# An antibody Fv against SCAN domain-containing protein 1

The target was the SCAN box domain of bovine SCAN domain-containing protein 1.

Target sequence: RQRFRQFRYQDAAGPREAFRQLRELSRQWLRPDIRTKEQIVEMLVQEQLLAILPEAARARRLRRRTDVRITG

Starting heavy (HC) and light (LC) chains, each numbered sequentially: VH: QITLKESGPTLVKPTQTLTLTCTVSGFVLEIRDIHWIRQPPGKALEWLGVIDEDDDKSYNAAFMSRLTITKDNSKNQVVLTMNNMDPVDTATYYCARDDIVSRDLEYWGQGTLVTVSS VL: DIQMTQSPSSLSASVGDRVTITCKASQDIDDDLAWYQQKPGKAPKLLIYDASNRYTGVPDRFSGSGYGTDFTFTISSLQPEDIATYFCQQDYGGQVTFGQGTKLEIK

Predicted complex (target, then binder):
Amino acid sequence: RQRFRQFRYQDAAGPREAFRQLRELSRQWLRPDIRTKEQIVEMLVQEQLLAILPEAARARRLRRRTDVRITG
Amino acid sequence: QITLKESGPTLVKPTQTLTLTCTVSGFVLEIRDIHWIRQPPGKALEWLGVIDEDDDKSYNAAFMSRLTITKDNSKNQVVLTMNNMDPVDTATYYCARDDIVSRDLEYWGQGTLVTVSS
Amino acid sequence: DIQMTQSPSSLSASVGDRVTITCKASQDIDDDLAWYQQKPGKAPKLLIYDASNRYTGVPDRFSGSGYGTDFTFTISSLQPEDIATYFCQQDYGGQVTFGQGTKLEIK
């Protein structure tokens, strides 16, 4: 997931290599070997939603998630 | 259809450890946050904690020394463990799923009664 | 910790009345406030999110407003099925807190 999101075109030696890397990253992330088509669609929908969030919504989400408490 | 269901009802003796399992269906647990909330009889809701998609946890400070929340994505289960139970911990316990951006609790389980009695 | 103080603690009103419930946060929480309805023996139901937005399927008579520390929940014309306890909830930070609730009864 994070590796798929963080992939940039400049990380590849052209479009063929970019496609191969994105294919492998998406398979590691989405796991079509163990997930249903509907589960994969749900994951893709959520991924796109996170990518298009307004700056304010993204900041709110980050604020809530950075307040992590470590229990000993 | 999105559902959450808490295990139980449960009777626990004082000092024992409570273990509750929330079983979910209708969504991909791996990418969502699950909360635990309790409600003592006739009293307000008390938030206990949340586990997110990265297995990071946030606990209510009042309970954090006694709480553990874990998740098994392959079983669609979220587990609450609460140590050293006391009669004041008698409550209905809920699991709930929030929104992707906020902690608006959109979907709740039916709740399970936990009774702590000597 | 962000504390939520709800008032009144109980309220009695007639069918058709306008009902107002308030919630005060101990610090500025922007519009990060939700309102829930809970009927006896049932789990809470989300009614209002982000202070003023009705959740899907919630009737138009329910509304919310506020920003910062002072928030208001309104039922414009009370119906018999609105008998319940109502809670506010903040989600500004990593800690979630609820108000103590307002029990609503019909005269």
């Amino acid at each position: 997931r994070q590796r798929f999101r963080q992939f940039r075109y400049q990380d590849a030696a052209g479009p063929r290599e970019a496609f191969r890397q994105l294919r492998e990253l998406s398979r590691q992330w989405l796991r079509p070997d163990i997930r249903t088509k509907e589960q994969i669609v749900e994951m893709l929908v959520q991924e796109q939603l996170l990518a298009i969030l307004p700056e304010a919504a993204r900041a709110r989400r980050l604020r809530r998630r950075t307040d992590v408490r470590i229990t000993g | 259809q999105i559902t959450l269901k808490e295990s139980g009802p449960t009777l626990v003796k004082p000092t024992q450890t409570l273990t509750l399992t929330c079983t979910v269906s209708g969504f991909v647990l791996e990418i969502r946050d699950i909360h635990w909330i309790r409600q003592p009889p006739g009293k307000a809701l008390e938030w206990l904690g949340v586990i997110d998609e990265d297995d990071d946890k946030s606990y209510n400070a009042a309970f954090m020394s006694r709480l553990t929340i874990t998740k098994d994505n392959s079983k669609n289960q979220v587990v609450l463990t609460m140590n050293n139970m006391d009669p004041v911990d008698t409550a209905t316990y809920y699991c709930a799923r929030d929104d992707i951006v906020s902690r608006d609790l959109e979907y709740w389980g039916q709740g399970t009664l936990v009774t702590v009695s000597s | 910790d962000i504390q939520m103080t709800q008032s009144p603690s109980s309220l009695s009103a007639s069918v058709g009345d306008r009902v107002t419930i308030t919630c005060k946060a101990s610090q500025d929480i922007d519009d990060d406030l939700a309102w829930y309805q809970q009927k006896p023996g049932k789990a809470p139901k989300l009614l209002i999110y982000d202070a003023s937005n009705r959740y899907t399927g919630v009737p138009d008579r329910f509304s919310g407003s506020g920003y910062g520390t002072d928030f208001t929940f309104t039922i414009s014309s009370l119906q018999p099925e609105d008998i319940a306890t109502y809670f506010c909830q903040q989600d500004y930070g990593g800690q979630v807190t609820f108000g103590q609730g307002t029990k609503l009864e019909i005269k």

Every structure and outcome below was a computed prediction, not a laboratory measurement.

## Round 1

Variant HC Asp52Phe + HC Glu53Tyr + HC Ser102Thr + HC Arg103Gly was predicted to behave as a poorer binder than the starting Fv, which remained the working design. In CDR-H2, the new aromatic rings lay against target Arg65 and Arg1 but could not reproduce the acids' salt bridges to Arg65, Arg1 and Arg61. In CDR-H3, Gly103 lost a hydrogen bond to the target Arg64 backbone. New salt bridges elsewhere apparently did not compensate.

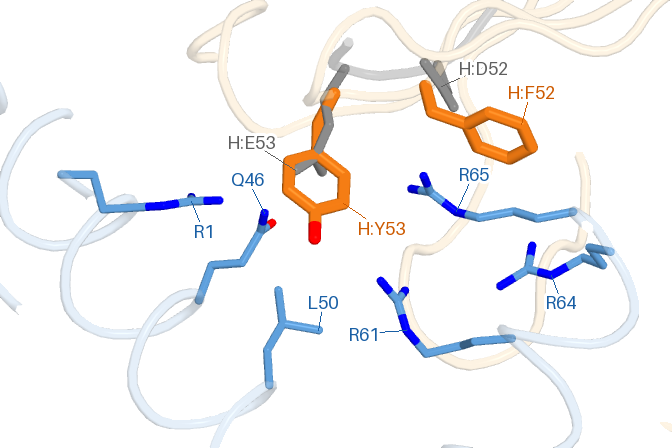
HC Glu53Tyr and HC Asp52Phe with target Arg1, Arg61 and Arg65, showing old side chains in gray, new ones in orange and target residues in blue. These views use one predicted model apiece and draw its polar contacts as dashes; the text follows the consensus of the predictions, so the two can differ.

## Round 2

The modelled interaction of the HC Ile31Ser + HC Glu53Tyr + HC Tyr59His + LC Asp91Gly variant lost strength against the working design. The pose shifted, and Ser31 in CDR-H1 hydrogen-bonded to target Glu42 but lacked isoleucine's nonpolar contact with Met43. Removing the two acids also broke salt bridges to target Arg1, Arg61 and Arg64. Either kind of loss could have contributed.

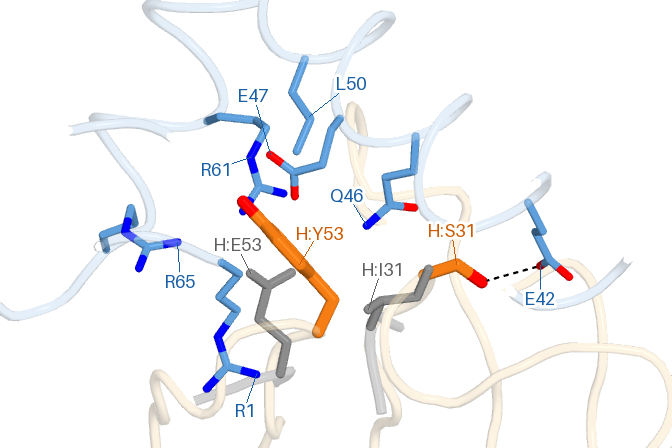
HC Ile31Ser and HC Glu53Tyr with target Glu42, Gln46, Leu50 and Arg61.

## Round 3

Swapping in HC Asp56Asn + HC Ser58Asn + HC Ile100Pro + LC Val96Ile left a far weaker predicted binder than the working design. The Fv could not be placed reliably, so its new contacts were unknown. Among the replaced residues, only Ile100 in CDR-H3 had been closely engaged, resting on target Gln46 and Leu50 and hydrogen-bonding through its backbone to Arg61. Proline, which restricts the backbone, may have distorted this loop.

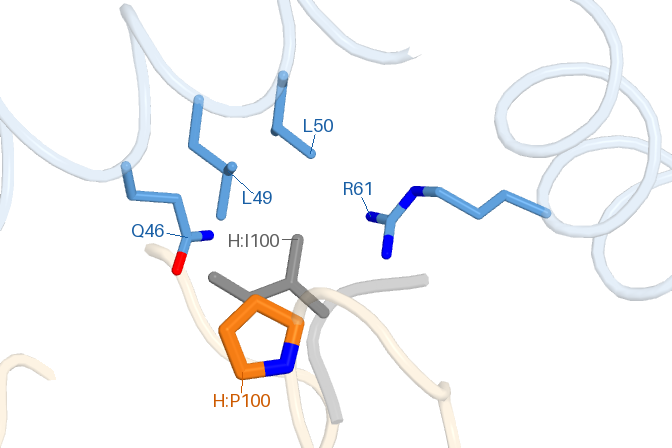
HC Ile100Pro with target Gln46, Leu50 and Arg61.

## Round 4

With HC Asp52Phe + HC Glu53Asp + HC Ile100Val + HC Ser102Thr, predicted affinity roughly matched that of the working design, which was retained. In a shifted pose, HC Phe52 lay against target Arg65 while HC Asp53 and Asp54 paired with its charge. HC Val100 preserved isoleucine's contacts. HC Thr102 gained a backbone hydrogen bond to target Arg64 as HC Val101 lost one, suggesting an even exchange.

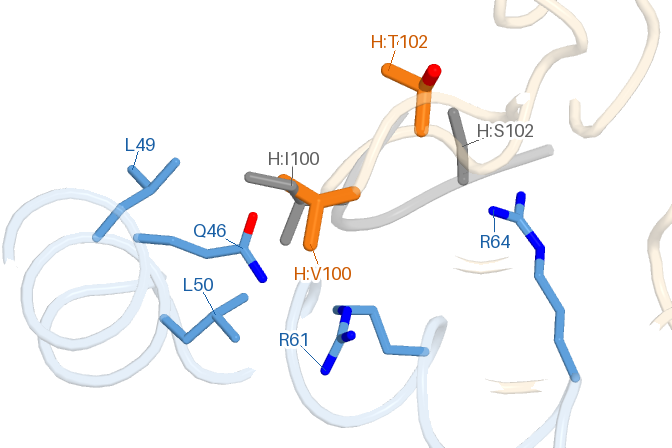
HC Ile100Val and HC Ser102Thr with target Gln46, Leu50, Arg61 and Arg64.

## Round 5

The HC Asp52Phe + HC Glu53Asp + HC Arg103Gly + LC Tyr55Ala variant, modelled with the target, seemed a weaker binder than the working design. HC Asp53 paired with target Arg1 and Arg65, HC Gly103 hydrogen-bonded to Arg64 without arginine's packing, and LC position 55 had no lasting contact either way. The cost may have arisen elsewhere: as the pose moved, HC Val28 released target Glu42 and HC Asp33 lost its salt bridge to Arg65.

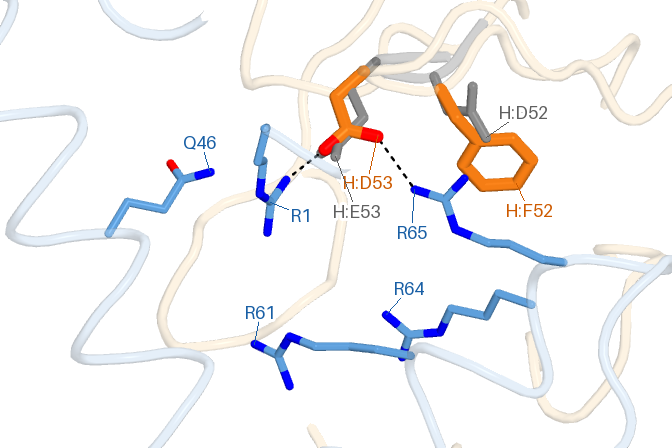
HC Glu53Asp and HC Asp52Phe with target Arg1, Arg61 and Arg65.

## Round 6

The working design was modified through HC Glu30Trp + HC Ile31Asp + HC Asp54Gln + LC Gln95Trp, and its predicted affinity fell sharply. No dependable pose emerged. In CDR-H1, Glu30 had paired with target Arg35 and Ile31 had covered Met43 and Gln46. Tryptophan could not supply that charge, and aspartate probably suited the nonpolar methionine poorly.

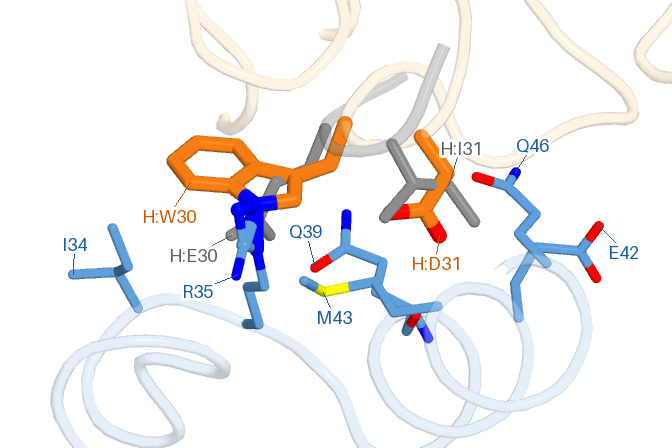
HC Ile31Asp and HC Glu30Trp with target Arg35, Met43 and Gln46, the old binder superimposed on the new pose.

## Round 7

Variant HC Asp56Asn + HC Arg103Gly + LC Asp31Asn + LC Gly93Thr behaved as a slightly improved binder in the prediction and became the working design. HC Asn56 settled against target Val68, HC Val101 reached Leu49, and LC Asp91 added packing with Arg64, while LC Thr93 made only glancing contact. These gains seemed just to outweigh the loss of HC Arg103's hold on target Arg64 and LC Asp31's salt bridge to Arg60.

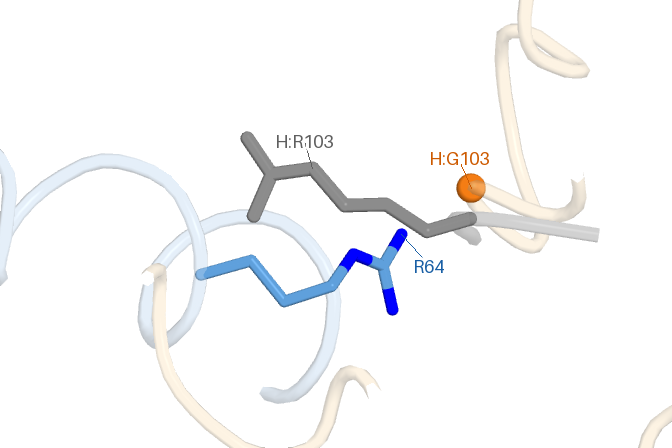
HC Arg103Gly with target Arg64.

## Round 8

The computed interaction of the HC Asp52Phe + HC Glu53Asp + HC Ser58Asn + HC Ser102Thr variant gained strength over the working design, and all four replacements were carried forward. Where serine had only grazed target Arg69, the longer amide of HC Asn58 hydrogen-bonded to the Arg64 backbone and lay against Asp67.

In the preceding model, HC Asp52 and Glu53 had both paired with target Arg65. Now a ring packed against that arginine while HC Asp53 met its charge, a plausibly useful division of labour. HC Thr102 kept a backbone hydrogen bond to target Arg64. No single replacement could be credited.

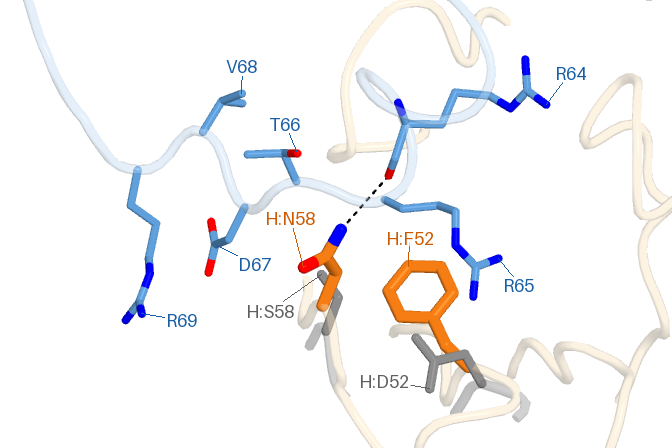
HC Ser58Asn and HC Asp52Phe with target Arg64, Arg65 and Asp67.

## Round 9

Swapping in HC Ile100Val + HC Leu105Phe + LC Asp91Gln + LC Val96Ile left a predicted binder about as good as the working design, and the set was not kept. HC Val100 retained most of isoleucine's contacts, and Gln91 in CDR-L3 stayed against target Arg64 without the salt bridge. The other two sites remained unengaged. A shifted pose added contacts with target Arg1 and Thr71 but cost hydrogen bonds to Arg64, apparently in balance.

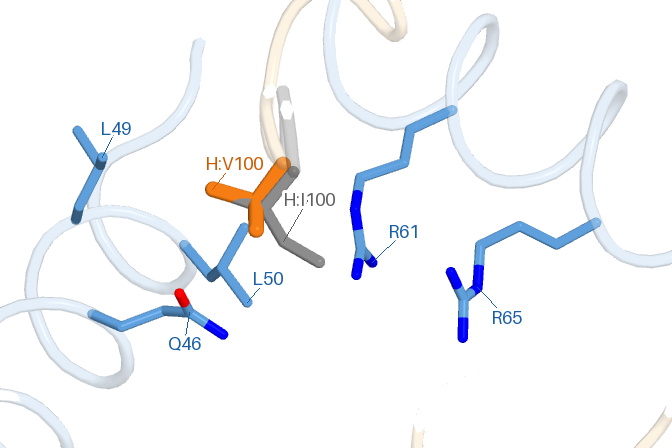
HC Ile100Val with target Gln46, Leu50 and Arg61.

## Round 10

With HC Ile100Arg + LC Asn31Glu + LC Asp32Trp + LC Thr93Trp, predicted affinity decreased relative to the working design. HC Arg100 added hydrogen bonds but put a positive charge beside target Arg61. In CDR-L1, Trp32 lay against target Arg60 and Arg63, where aspartate had formed salt bridges, and Glu31 found no partner. Poorer charge matching probably outweighed the new packing, including that of LC Trp93 with target Arg63 and Thr71.

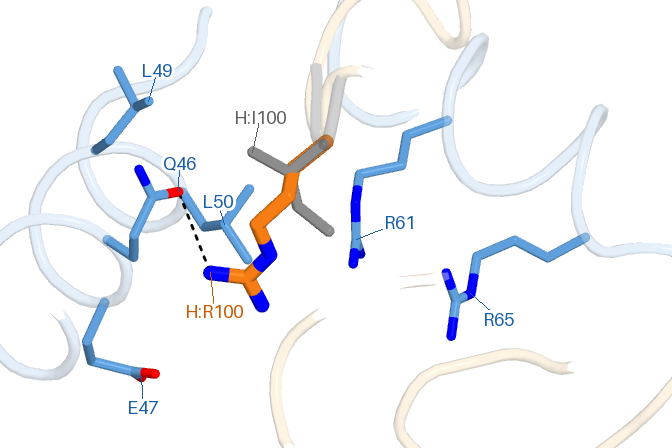
HC Ile100Arg with target Gln46, Leu50 and Arg61.

## Round 11

The HC Phe52Glu + HC Asn58Ser + HC Ile100Val + LC Thr93Asp variant, modelled with the target, seemed a far weaker binder than the working design. Its pose was too uncertain to interpret. HC Phe52, HC Asn58 and LC Thr93 had contacted target Arg65, Asp67 and Val68, respectively, so the hold on that stretch may have failed. Added acids evidently did not guarantee a fit to this arginine-rich surface.

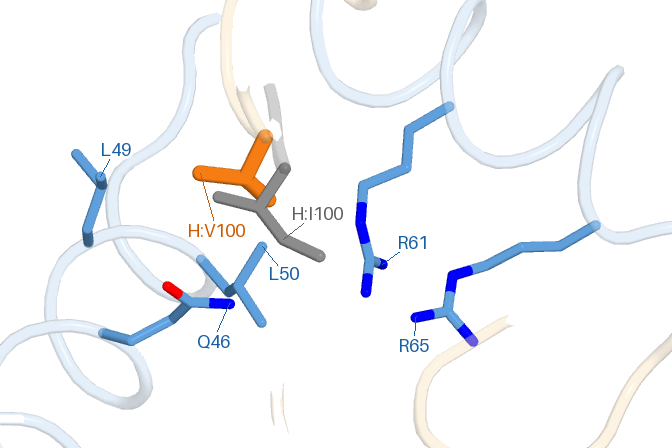
HC Ile100Val with target Gln46, Leu50, Arg61 and Arg65.

## Round 12

The working design was modified through HC Val28Arg + HC Phe52Trp + LC Asp50Gln + LC Tyr92Trp, and its computed affinity dropped steeply. Val28 in CDR-H1 had fitted against target Gln39, Glu42 and Met43. Arginine there paired with target Glu42, but lost the backbone hydrogen bond to it, left Met43 and approached the like charge of Arg35. Gln50 in CDR-L2 gave up the salt bridge to target Arg60. Both tryptophans preserved their predecessors' contacts, making them less likely causes.

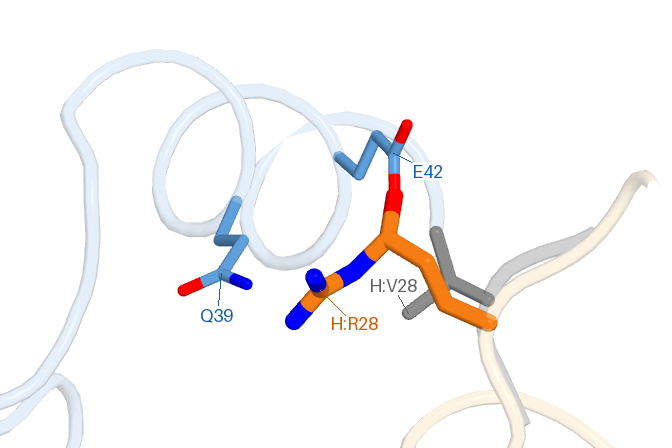
HC Val28Arg with target Gln39 and Glu42, the old binder superimposed on the new pose.

## Round 13

Variant HC Asp55Gly + HC Asp99Asn + HC Ile100Val + LC Asp91Gln was predicted to behave as an improved binder and became the working design. HC Val100 still covered target Gln46 and Leu50, and LC Gln91 kept the packing with Arg64 but not the salt bridge. HC Arg32 gained a salt bridge to target Glu42, while HC Asn58 lost its hydrogen bond to Arg64.

The last two replacements had also appeared in round 9 without a net gain, which suggested a role for HC Gly55 or Asn99. Neither position had lasting target contact before or after, so any benefit was probably indirect, through loop shape or reduced crowding of negative charge.

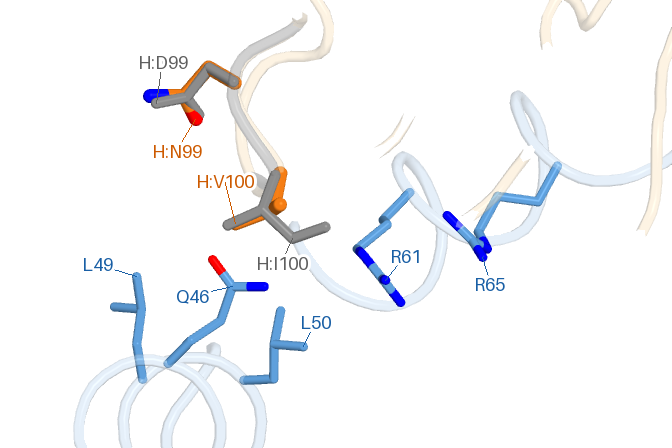
HC Ile100Val and HC Asp99Asn with target Gln46, Leu50 and Arg61.

## Round 14

The modelled interaction of the HC Phe52Trp + HC Asn58Ser + LC Gln91Asp + LC Thr93Gly variant kept about the strength of the working design, which was retained. The larger ring of HC Trp52 spanned target Arg64 as well as Arg65, perhaps offsetting HC Ser58's loss of contact with Asp67. LC Asp91 lay against target Arg64 without restoring the salt bridge, and LC position 93 remained peripheral.

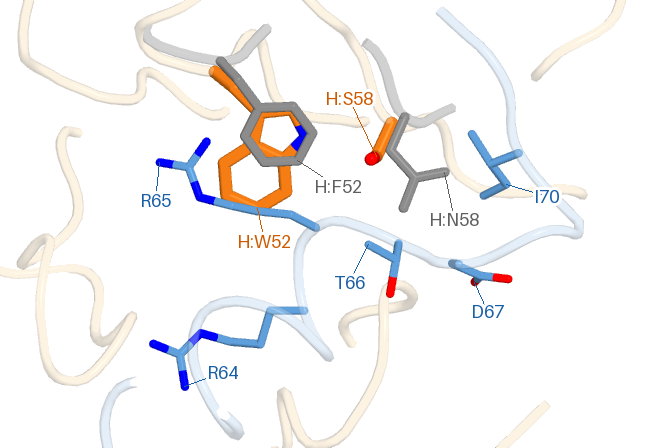
HC Phe52Trp and HC Asn58Ser with target Arg64, Arg65 and Asp67.

## The final design

The best design came from round 13 and carried the replacements of rounds 7, 8 and 13. It was predicted to bind far better than the starting Fv, with moderate confidence in the modelled interface.

Final sequences: VH: QITLKESGPTLVKPTQTLTLTCTVSGFVLEIRDIHWIRQPPGKALEWLGVIFDDGNKNYNAAFMSRLTITKDNSKNQVVLTMNNMDPVDTATYYCARDNVVTGDLEYWGQGTLVTVSS VL: DIQMTQSPSSLSASVGDRVTITCKASQDIDNDLAWYQQKPGKAPKLLIYDASNRYTGVPDRFSGSGYGTDFTFTISSLQPEDIATYFCQQQYTGQVTFGQGTKLEIK

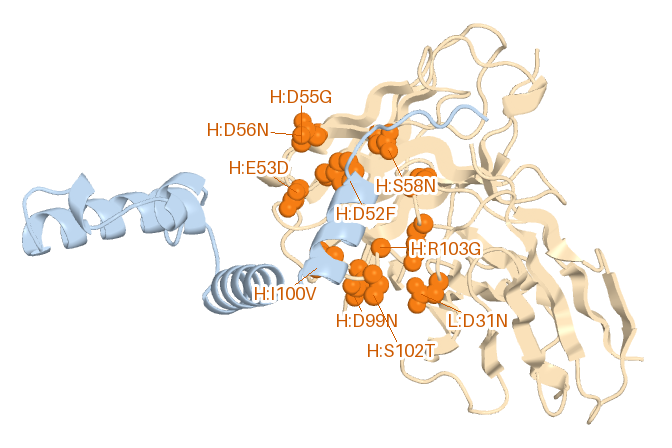
The final complex, with the target pale blue, the binder pale orange and side chains differing from the start as orange spheres.

## What the target wanted from a binder

The predictions favored aliphatic side chains against the target's helical surface from Gln39 to Leu50 and the nearby Leu53: HC Val28, Ile31 and Val101, with valine or isoleucine at HC position 100. They also favored well-placed acids, with HC Glu30 facing target Arg35, HC Asp33 and Asp53 facing Arg65, LC Asp32 facing Arg60 and Arg63, and LC Asp50 facing Arg60. HC Arg32 supplied the reverse pairing with target Glu42.

Target arginines also accepted packing, from LC Tyr92 at Arg63, LC Gln91 or Asp91 at Arg64, and an aromatic HC residue 52 at Arg65, preferably with an acid next to it. Acids without a target partner appeared dispensable.

The predictions disfavored sets that put arginine at HC position 28 or 100, proline at HC 100 or a small polar residue at HC 31, or that removed the acids at HC 30, HC 53, LC 32 or LC 50. Because replacements always came in groups, each single-position preference remained an inference.